# Tuning a nanobody against a NUDIX domain protein

The target is a NUDIX domain-containing protein from the Terrabacteria group.

Target sequence: MPRVRKVYGYVTWRDRLLVFRQPDSPEAGVQVPGGTVEPGERLTAAVLRETREETGLDALVLRGYLGLREQDMRAWGAARVDRRHFYHLSLESRAPERWRHLEQHRSDGEPDPIAFELFWVRLPDAVPPLIAGMDALLRALP

Starting nanobody, numbered sequentially along the chain: QVQLVESGGGLVQVGGSLRLSCVVSGSVVGFIAMGWYRQAPGKRREMVADIKSDGSIKYAGSVKGRFTISRDNAKKTSYLQMNNVKPEDTGVYYCRLLLLRPYWGQGTQVTVSS

Modelled complex:
């Protein structure tokens, strides 16, 4: 199976972790921001870009690299292995406790009609199960 | 790695029929959830038809009884059969695949003429 380079951001604010769900697609579970590294893109640039695109947050600070995990994606419909680089990010401003964001995917700037619903969960005890092993490196958070 | 390509759009007369296709390429194993969305000029993209991961199907009220979504897992293809089309069906039709995140095709134009 092909291997795909992915980045994931554990965004923290105080003792909380930012997660999201897709209200129109509950089978997508609860996730953290992330996505595919583009050709020639540095990992740190990728995680900041993906996190901004998926959350709408601007005041993000990269805190550190948490590690690499490989994830077989067949149970989720993809015949690939994801090579996942996890980063700790922090939010340096206030955000609402819960908001919806339309991810920017279009070249013309039109918002994606499927919304992500973002919310904070208290570390470590209130983090729900994250889908597809996205919680693999939560214990590596400082 | 995963790409979606819509085809089958074009000009169709009011009351006519058209079949849209969406071919999924890349490293996929079956289909979890797929859908068709459309965007009319000056409007937001809206859901037309969805196949959920559990196989259940949902249609927008404006297309119920006229449109049918289906899929062929062997061909990695989703279809939207559009029957008895109306002027309000005019727009760009997009295929969507959900693999933990939505993936979108480039769209195919459907124009309903009188």
């Amino acid at each position: 199976m092909p291997r795909v380079r992915k980045v994931y951001g554990y965004v923290t604010w105080r003792d909380r972790l930012l997660v999201f769900r897709q209200p129109d697609s509950p089978e997508a579970g609860v996730q953290v921001p992330g996505g595919t590294v583009e050709p020639g893109e540095r990992l740190t640039a990728a995680v900041l870009r993906e996190t901004r695109e998926e959350t709408g947050l601007d005041a993000l600070v990269l805190r550190g690299y948490l590690g690499l995990r490989e994830q077989d994606m067949r149970a989720w419909g993809a015949a690939r292995v994801d090579r996942r680089h996890f980063y700790h990010l922090s939010l340096e401003s206030r955000a609402p406790e819960r908001w919806r964001h339309l991810e920017q995917h279009r070249s013309d700037g039109e918002p994606d009609p499927i919304a992500f619903e973002l919310f904070w969960v208290r570390l470590p005890d209130a983090v729900p199960p994250l889908i597809a092993g996205m919680d693999a490196l939560l214990r590596a958070l400082p | 790695q995963v790409q979606l390509v819509e085809s089958g759009g074009g000009l169709v007369q009011v009351g006519g029929s058209l079949r849209l296709s969406c071919v999924v390429s890349g490293s996929v194993v079956g289909f979890i959830a797929m859908g068709w969305y459309r965007q009319a000029p000056g409007k937001r993209r809206e859901m037309v038809a969805d196949i959920k991961s559990d196989g259940s199907i949902k249609y927008a009220g404006s297309v119920k009884g006229r449109f049918t979504i289906s899929r062929d897992n062997a061909k990695k293809t989703s279809y939207l059969q559009m029957n008895n089309v109306k002027p309000e069906d005019t727009g760009v039709y997009y295929c969507r695949l959900l693999l933990l995140r939505p993936y979108w095709g480039q769209g195919t134009q459907v124009t309903v003429s009188s």

Every structure and binding outcome here is computed, and none has been measured.

## 1. Any binding benefit from isoleucine in place of the nanobody's Val28?

No predicted benefit, and no harm. Both side chains only graze the target's Gly77, Ala78 and Ala79, so the extra carbon seems to have little to do. The starting nanobody remains the working design.

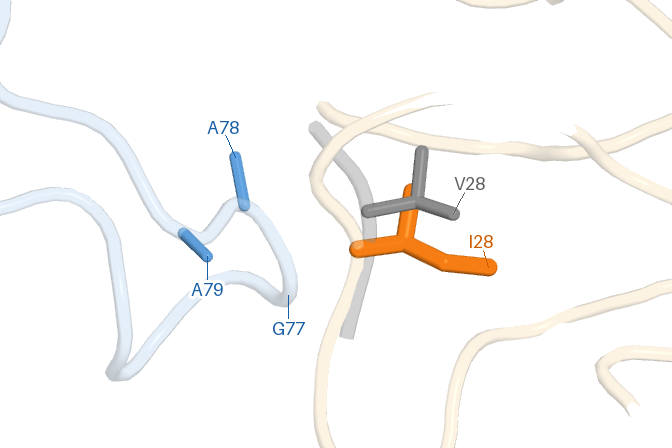
Isoleucine (orange) in place of Val28 (gray), with target Gly77, Ala78 and Ala79 in blue. The close-ups each come from a single predicted structure, whose polar contacts are dashed; only those that persist from model to model count as bonds in the text.

## 2. Which way would binding move with phenylalanine in place of Ser27, alanine in place of Arg96 and lysine in place of Arg101?

Sharply downward, most likely. The design has no reliable pose. Originally, Ser27 sits against target Pro2 and Ala79, Arg96 hydrogen-bonds to target Ser25, and Arg101 pairs with target Glu54 and Gln31. Lysine keeps the charge but lacks arginine's broad hydrogen-bonding head, though any of these swaps could be responsible.

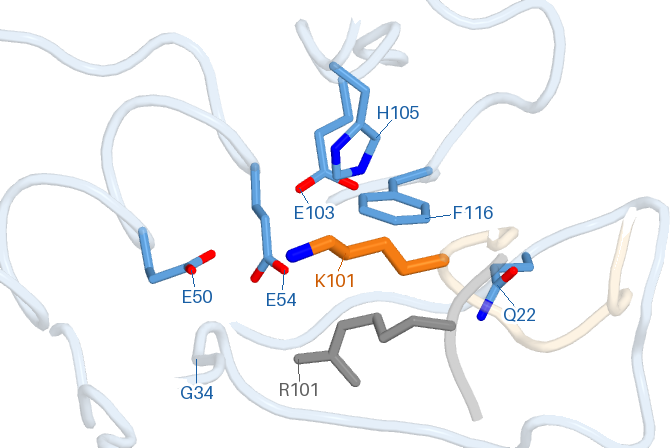
Lysine in place of Arg101, overlaid on the earlier pose near target Glu54, Glu103 and Phe116.

## 3. Up, down or flat: binding with aspartate in place of Ser27, tyrosine in place of Leu99 and tyrosine in place of Arg101?

Far down, by prediction, with no convincing placement. Tyrosine cannot reproduce Arg101's salt bridge to target Glu54, and a ring may fit poorly where Leu99 meets target Gly77. The individual effects are inseparable.

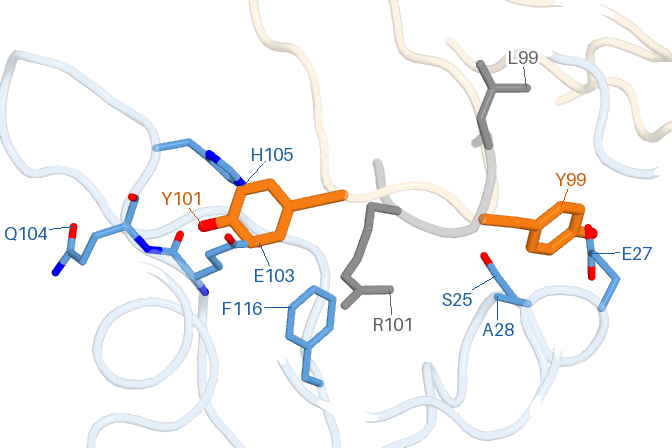
Tyrosines in place of Arg101 and Leu99, overlaid on the earlier pose with target Glu27, Glu103 and Phe116.

## 4. True or false: isoleucine in place of Val29 would favor binding?

True, in the model. This CDR1 residue keeps its backbone hydrogen bond and packing with target Gly77, while trading target Ala79 for Arg74 and Ala78. That changed fit may outweigh Leu98 losing touch with target Ser25. Ile29 joins the working design.

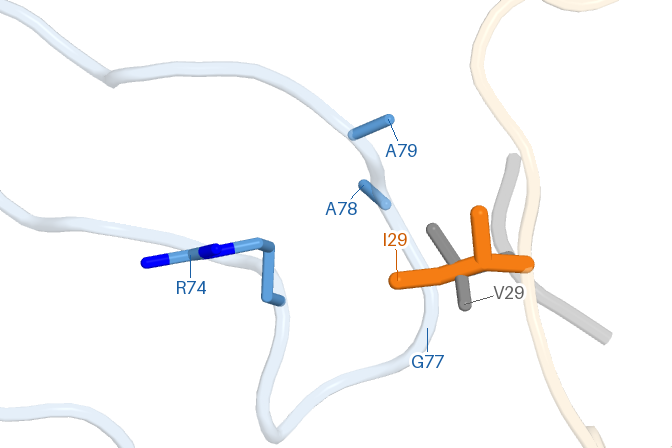
Isoleucine in place of Val29, beside target Arg74, Gly77, Ala78 and Ala79.

## 5. Keep or toss: methionine in place of Val28 and tyrosine in place of Leu99?

Toss; predicted binding is much worse, and the pose is uncertain. Val28 is peripheral, whereas Leu99 lies directly against target Gly77. That makes the bulky tyrosine the likelier culprit, without proving it.

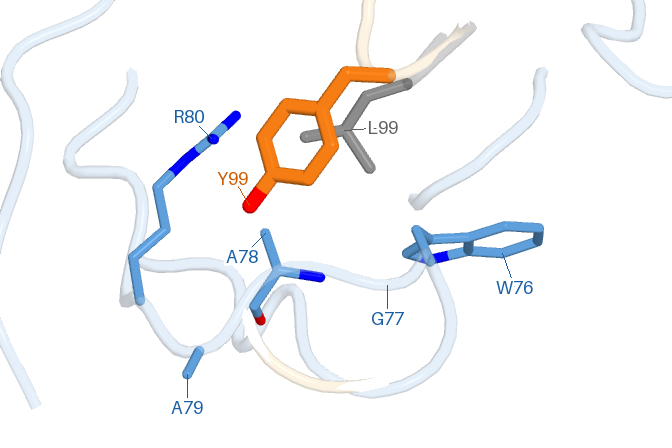
Tyrosine in place of Leu99, overlaid on the earlier pose beside target Trp76 through Arg80.

## 6. Any benefit from asparagine in place of Ile29 and glutamine in place of Tyr103?

None. The pair is a large predicted liability and yields no dependable pose. Asparagine puts a polar amide where Ile29 nestles against target Arg74, Gly77 and Ala78. Tyr103 only brushes target Arg80, but its swap cannot be cleared.

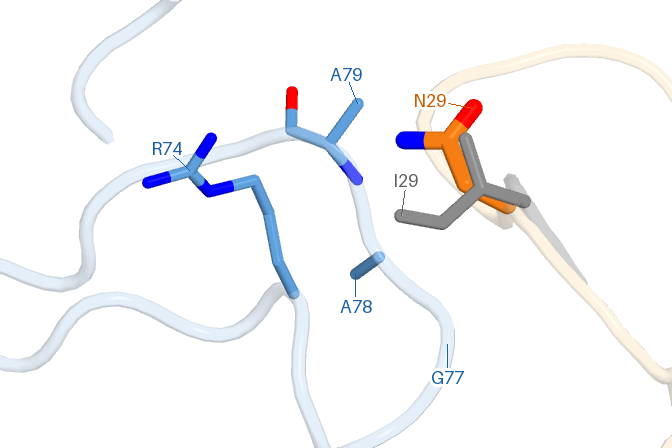
Asparagine in place of Ile29, overlaid on the earlier pose near target Arg74, Gly77 and Ala78.

## 7. If the working design acquires aspartate in place of Ala33 and isoleucine in place of Leu99, where does binding go?

Upward, most likely. Ile99 keeps target Gly77 and adds Ala78, while Asp33 makes no lasting contact. The pose shifts: Arg96 gains a salt bridge to target Glu27, Leu98 recovers target Ser25, and Arg45 leaves target Pro113. Isoleucine's branching near the backbone may suit this shallow surface, though neither swap is isolated. Both carry forward.

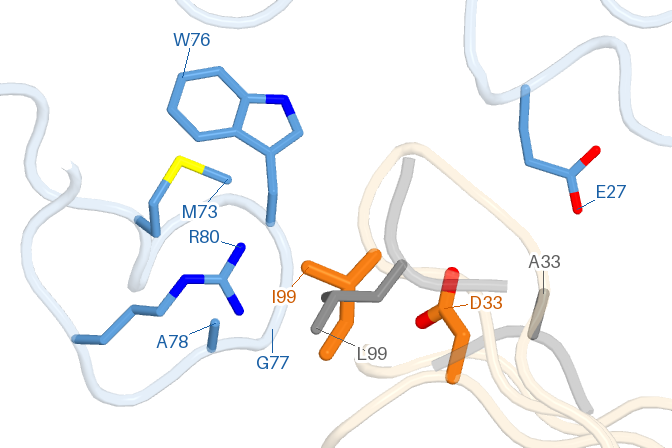
Isoleucine in place of Leu99 and aspartate in place of Ala33, with target Glu27, Gly77 and Ala78.

## 8. Up, down or flat with serine in place of Ile29, leucine in place of Ile32 and leucine in place of Met34?

Up, the prediction says. Ser29 keeps the backbone bond to target Gly77 and adds a hydrogen bond to the backbone of target Arg74, a natural job for a small hydroxyl. Leu32 rests on Gly77 as before, and position 34 stays out of contact.

Elsewhere, Lys52 meets target Glu27, Asp50 comes near that same acid, and Arg96 loses its bond to target Ser25. The swaps share the credit and all enter the working design.

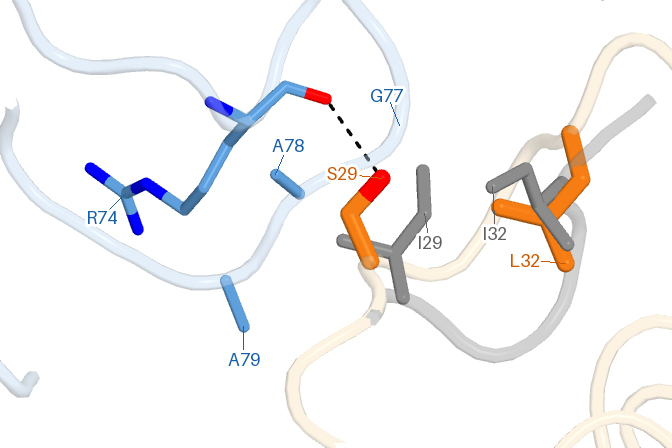
Serine in place of Ile29 and leucine in place of Ile32, beside target Arg74 and Gly77.

## 9. True or false: valine in place of Leu100 would favor binding?

False; it is expected to disfavor binding strongly. Leu100, in CDR3, reaches a hydrophobic pocket formed by target Met73, Trp76, Ile131 and Ala132. Of these, valine touches only Trp76, and its backbone keeps the bond to target Gln31 but loses Gln22. Ser29 also lets go of target Arg74. Valine appears too short to fill the pocket, so Leu100 stays.

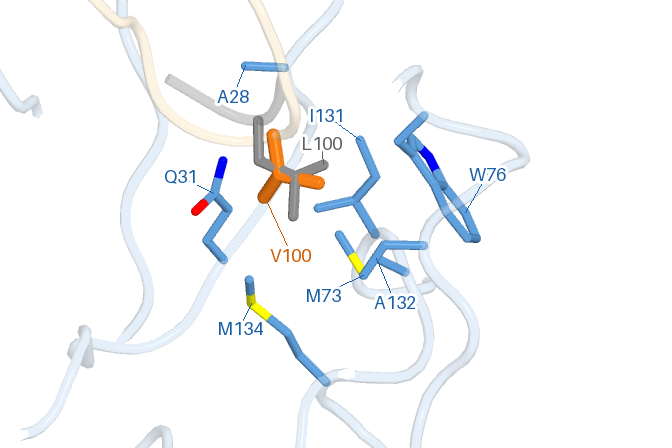
Valine in place of Leu100, among target Gln31, Met73, Trp76, Ile131 and Ala132.

## 10. Keep or toss: glutamine in place of Asp33?

Toss; modelled binding worsens. Asp33 by now lies near target Glu27, a pairing of like charges. Glutamine removes that repulsion and rests against Glu27, while Arg96 regains its bond to target Ser25. These changes look helpful, so the contacts do not explain the decline.

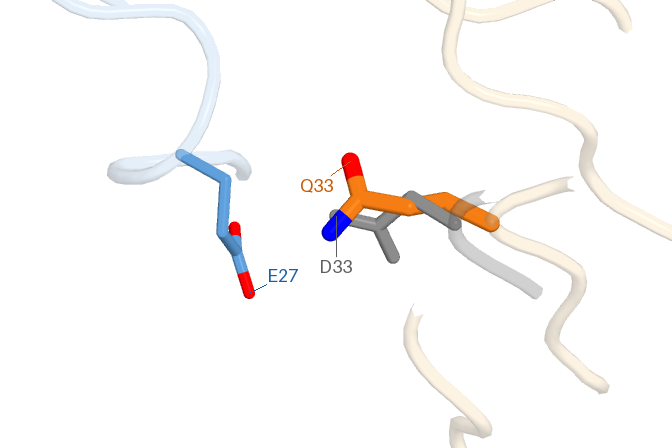
Glutamine in place of Asp33, next to target Glu27.

## 11. Any benefit from isoleucine in place of Val28, tyrosine in place of Phe31 and histidine in place of Arg96?

None; predicted binding falls steeply, with no trustworthy pose. Val28 and Phe31 only skim target Gly77, as Arg96 does target Ser25 and Glu27, so direct contacts explain little. Ile28 was harmless earlier, which casts suspicion on the other swaps.

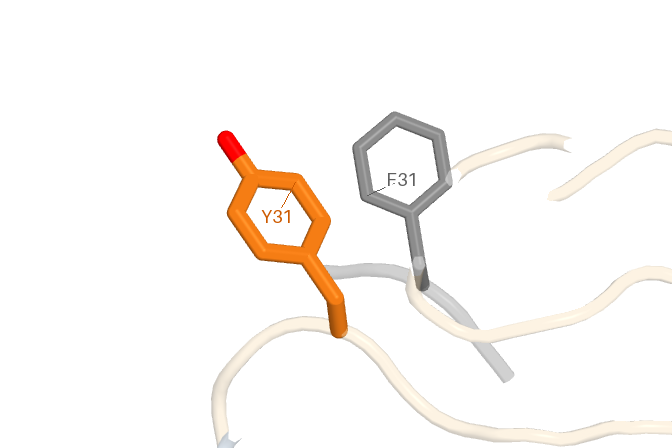
Tyrosine in place of Phe31, with no target residue close enough to draw.

## 12. Where would binding head with tyrosine in place of Leu32, glutamine in place of Arg101 and phenylalanine in place of Pro102?

Far downward, most likely, and the pose is unresolved. In the working design, Arg101 bridges target Glu54 and Glu103, bonds to the target's Gly34 backbone and lies against its Ile114 and Phe116. Neutral glutamine cannot form those salt bridges. The new rings may also disturb Leu32's seat on target Gly77 and Pro102's backbone bond to target Arg106.

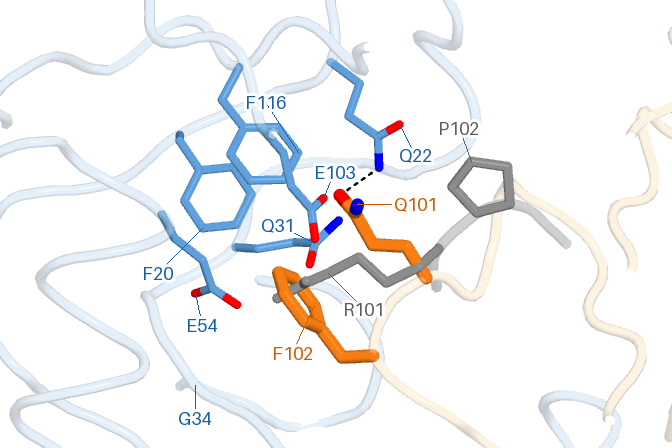
Glutamine in place of Arg101 and phenylalanine in place of Pro102, with target Gly34, Glu54, Glu103 and Phe116.

## 13. Up, down or flat with glutamate in place of Ile99 and lysine in place of Tyr103?

Down by a large predicted margin, with no settled pose. Glutamate brings charge to Ile99's nonpolar contact with target Gly77 and Ala78. Tyr103 now hydrogen-bonds to target Asp108 and lies against Glu110. Lysine might seem to suit those acids, but it lacks the flat ring. Either swap could be costly.

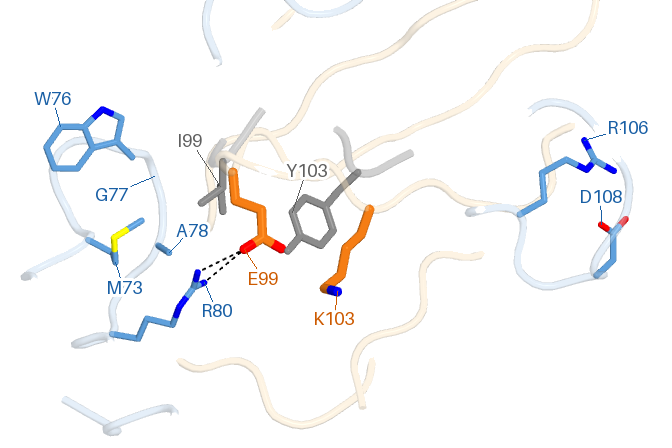
Glutamate in place of Ile99 and lysine in place of Tyr103, near target Gly77, Ala78 and Asp108.

## 14. True or false: glutamine in place of Ser29 and tyrosine in place of Asp50 would favor binding?

False; computed binding is much weaker. Gln29 still touches target Arg74 but loses the hydrogen bond to its backbone. Tyr50 removes a like charge near target Glu27 without making a stable contact. The effects seem to spread to CDR3, where Arg101 loses target Glu103 and Ile114, and Tyr103 stops packing against target Asp108.

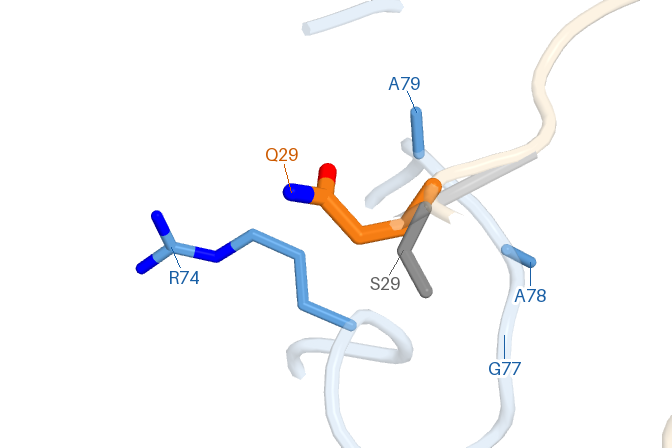
Glutamine in place of Ser29, beside target Arg74, Gly77 and Ala79.

## 15. Keep or toss: tyrosine in place of Lys52 and alanine in place of Tyr103?

Toss; predicted binding worsens. The nanobody adopts a different pose, with Tyr52 against target Arg42. Lys52's salt bridge to target Glu27 is gone, and alanine replaces none of Tyr103's contacts with target Asp108 and Glu110. Losing both footholds may be why the pose changes.

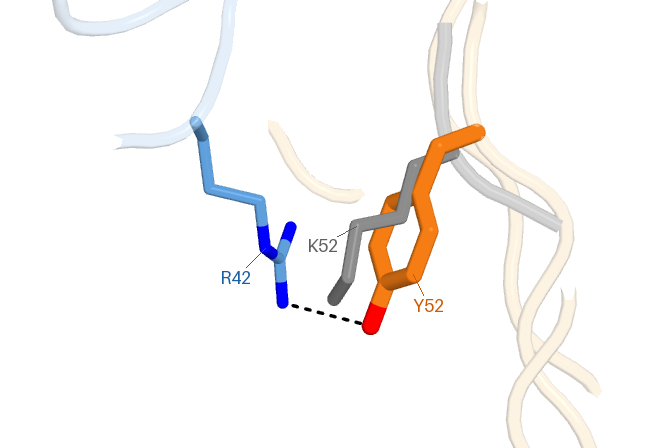
Tyrosine in place of Lys52 near target Arg42, with the old binder overlaid on the new pose.

## 16. Any benefit from isoleucine in place of Leu32 and leucine in place of Ile99?

None. Restoring these starting residues is a major predicted liability. Both still touch target Gly77, but position 99 loses target Ala78. That small change hardly accounts for the drop. Since the swaps only exchange isomers, side-chain shape probably matters.

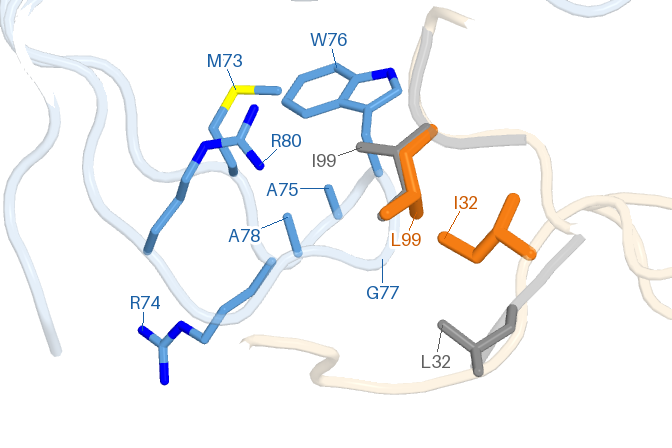
Isoleucine in place of Leu32 and leucine in place of Ile99, beside target Trp76, Gly77 and Ala78.

## 17. Which way would binding move with arginine in place of Ile99?

Steeply downward, most likely. Arginine keeps target Ala78 and bonds to the target's Gly77 backbone, but brings positive charge near target Arg80. Ser29 loses its bond to target Arg74, and Leu98 leaves target Ala28. Repulsion may contribute, although poor fit would also cover the other disappointing swaps here.

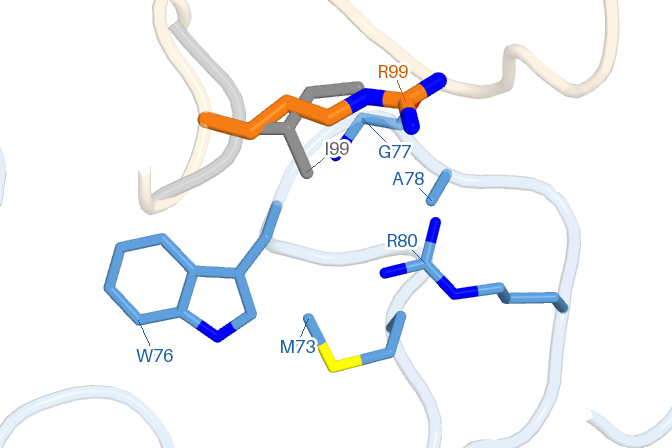
Arginine in place of Ile99, near target Gly77, Ala78 and Arg80.

## What this target wants

Design 8 is the best overall, carrying Ser29, Leu32, Asp33, Leu34 and Ile99. It is predicted to bind far better than the start, with moderate confidence in its interface.

Final sequence: QVQLVESGGGLVQVGGSLRLSCVVSGSVSGFLDLGWYRQAPGKRREMVADIKSDGSIKYAGSVKGRFTISRDNAKKTSYLQMNNVKPEDTGVYYCRLLILRPYWGQGTQVTVSS

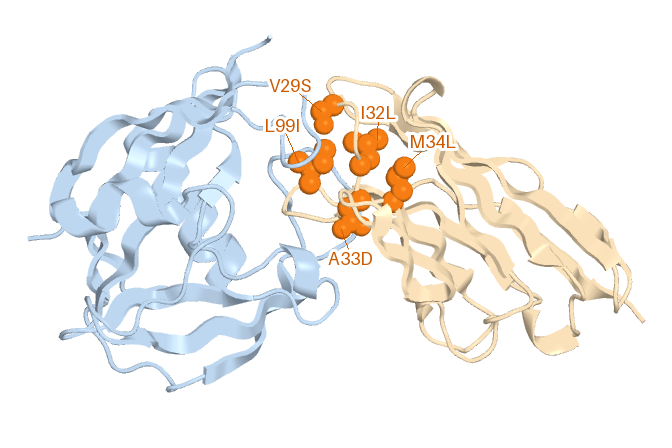
The final complex, with the target pale blue, the nanobody pale orange and side chains changed from the start as orange spheres.

The predictions favor an interface carried largely by CDR3. Position 100 wants leucine's reach into the pocket at target Met73, Trp76, Ile131 and Ala132. Position 99 does best with compact, nonpolar isoleucine against target Gly77 and Ala78. Arginine at 101 complements target Glu54 and Glu103, and tyrosine at 103 meets Asp108, though neither position was changed alone.

In CDR1, the favored combination has a small hydroxyl at 29, bonding to the target's Arg74 backbone, and leucine at 32 against target Gly77. Lys52 in CDR2 supplies a positive partner for target Glu27.

The predictions argue against shortening Leu100, putting charge or a large ring at 99, or replacing Arg101, although much of that evidence comes from combined swaps. They also caution against assuming that like charges need fixing: Asp33 sits near target Glu27, yet fares better than glutamine.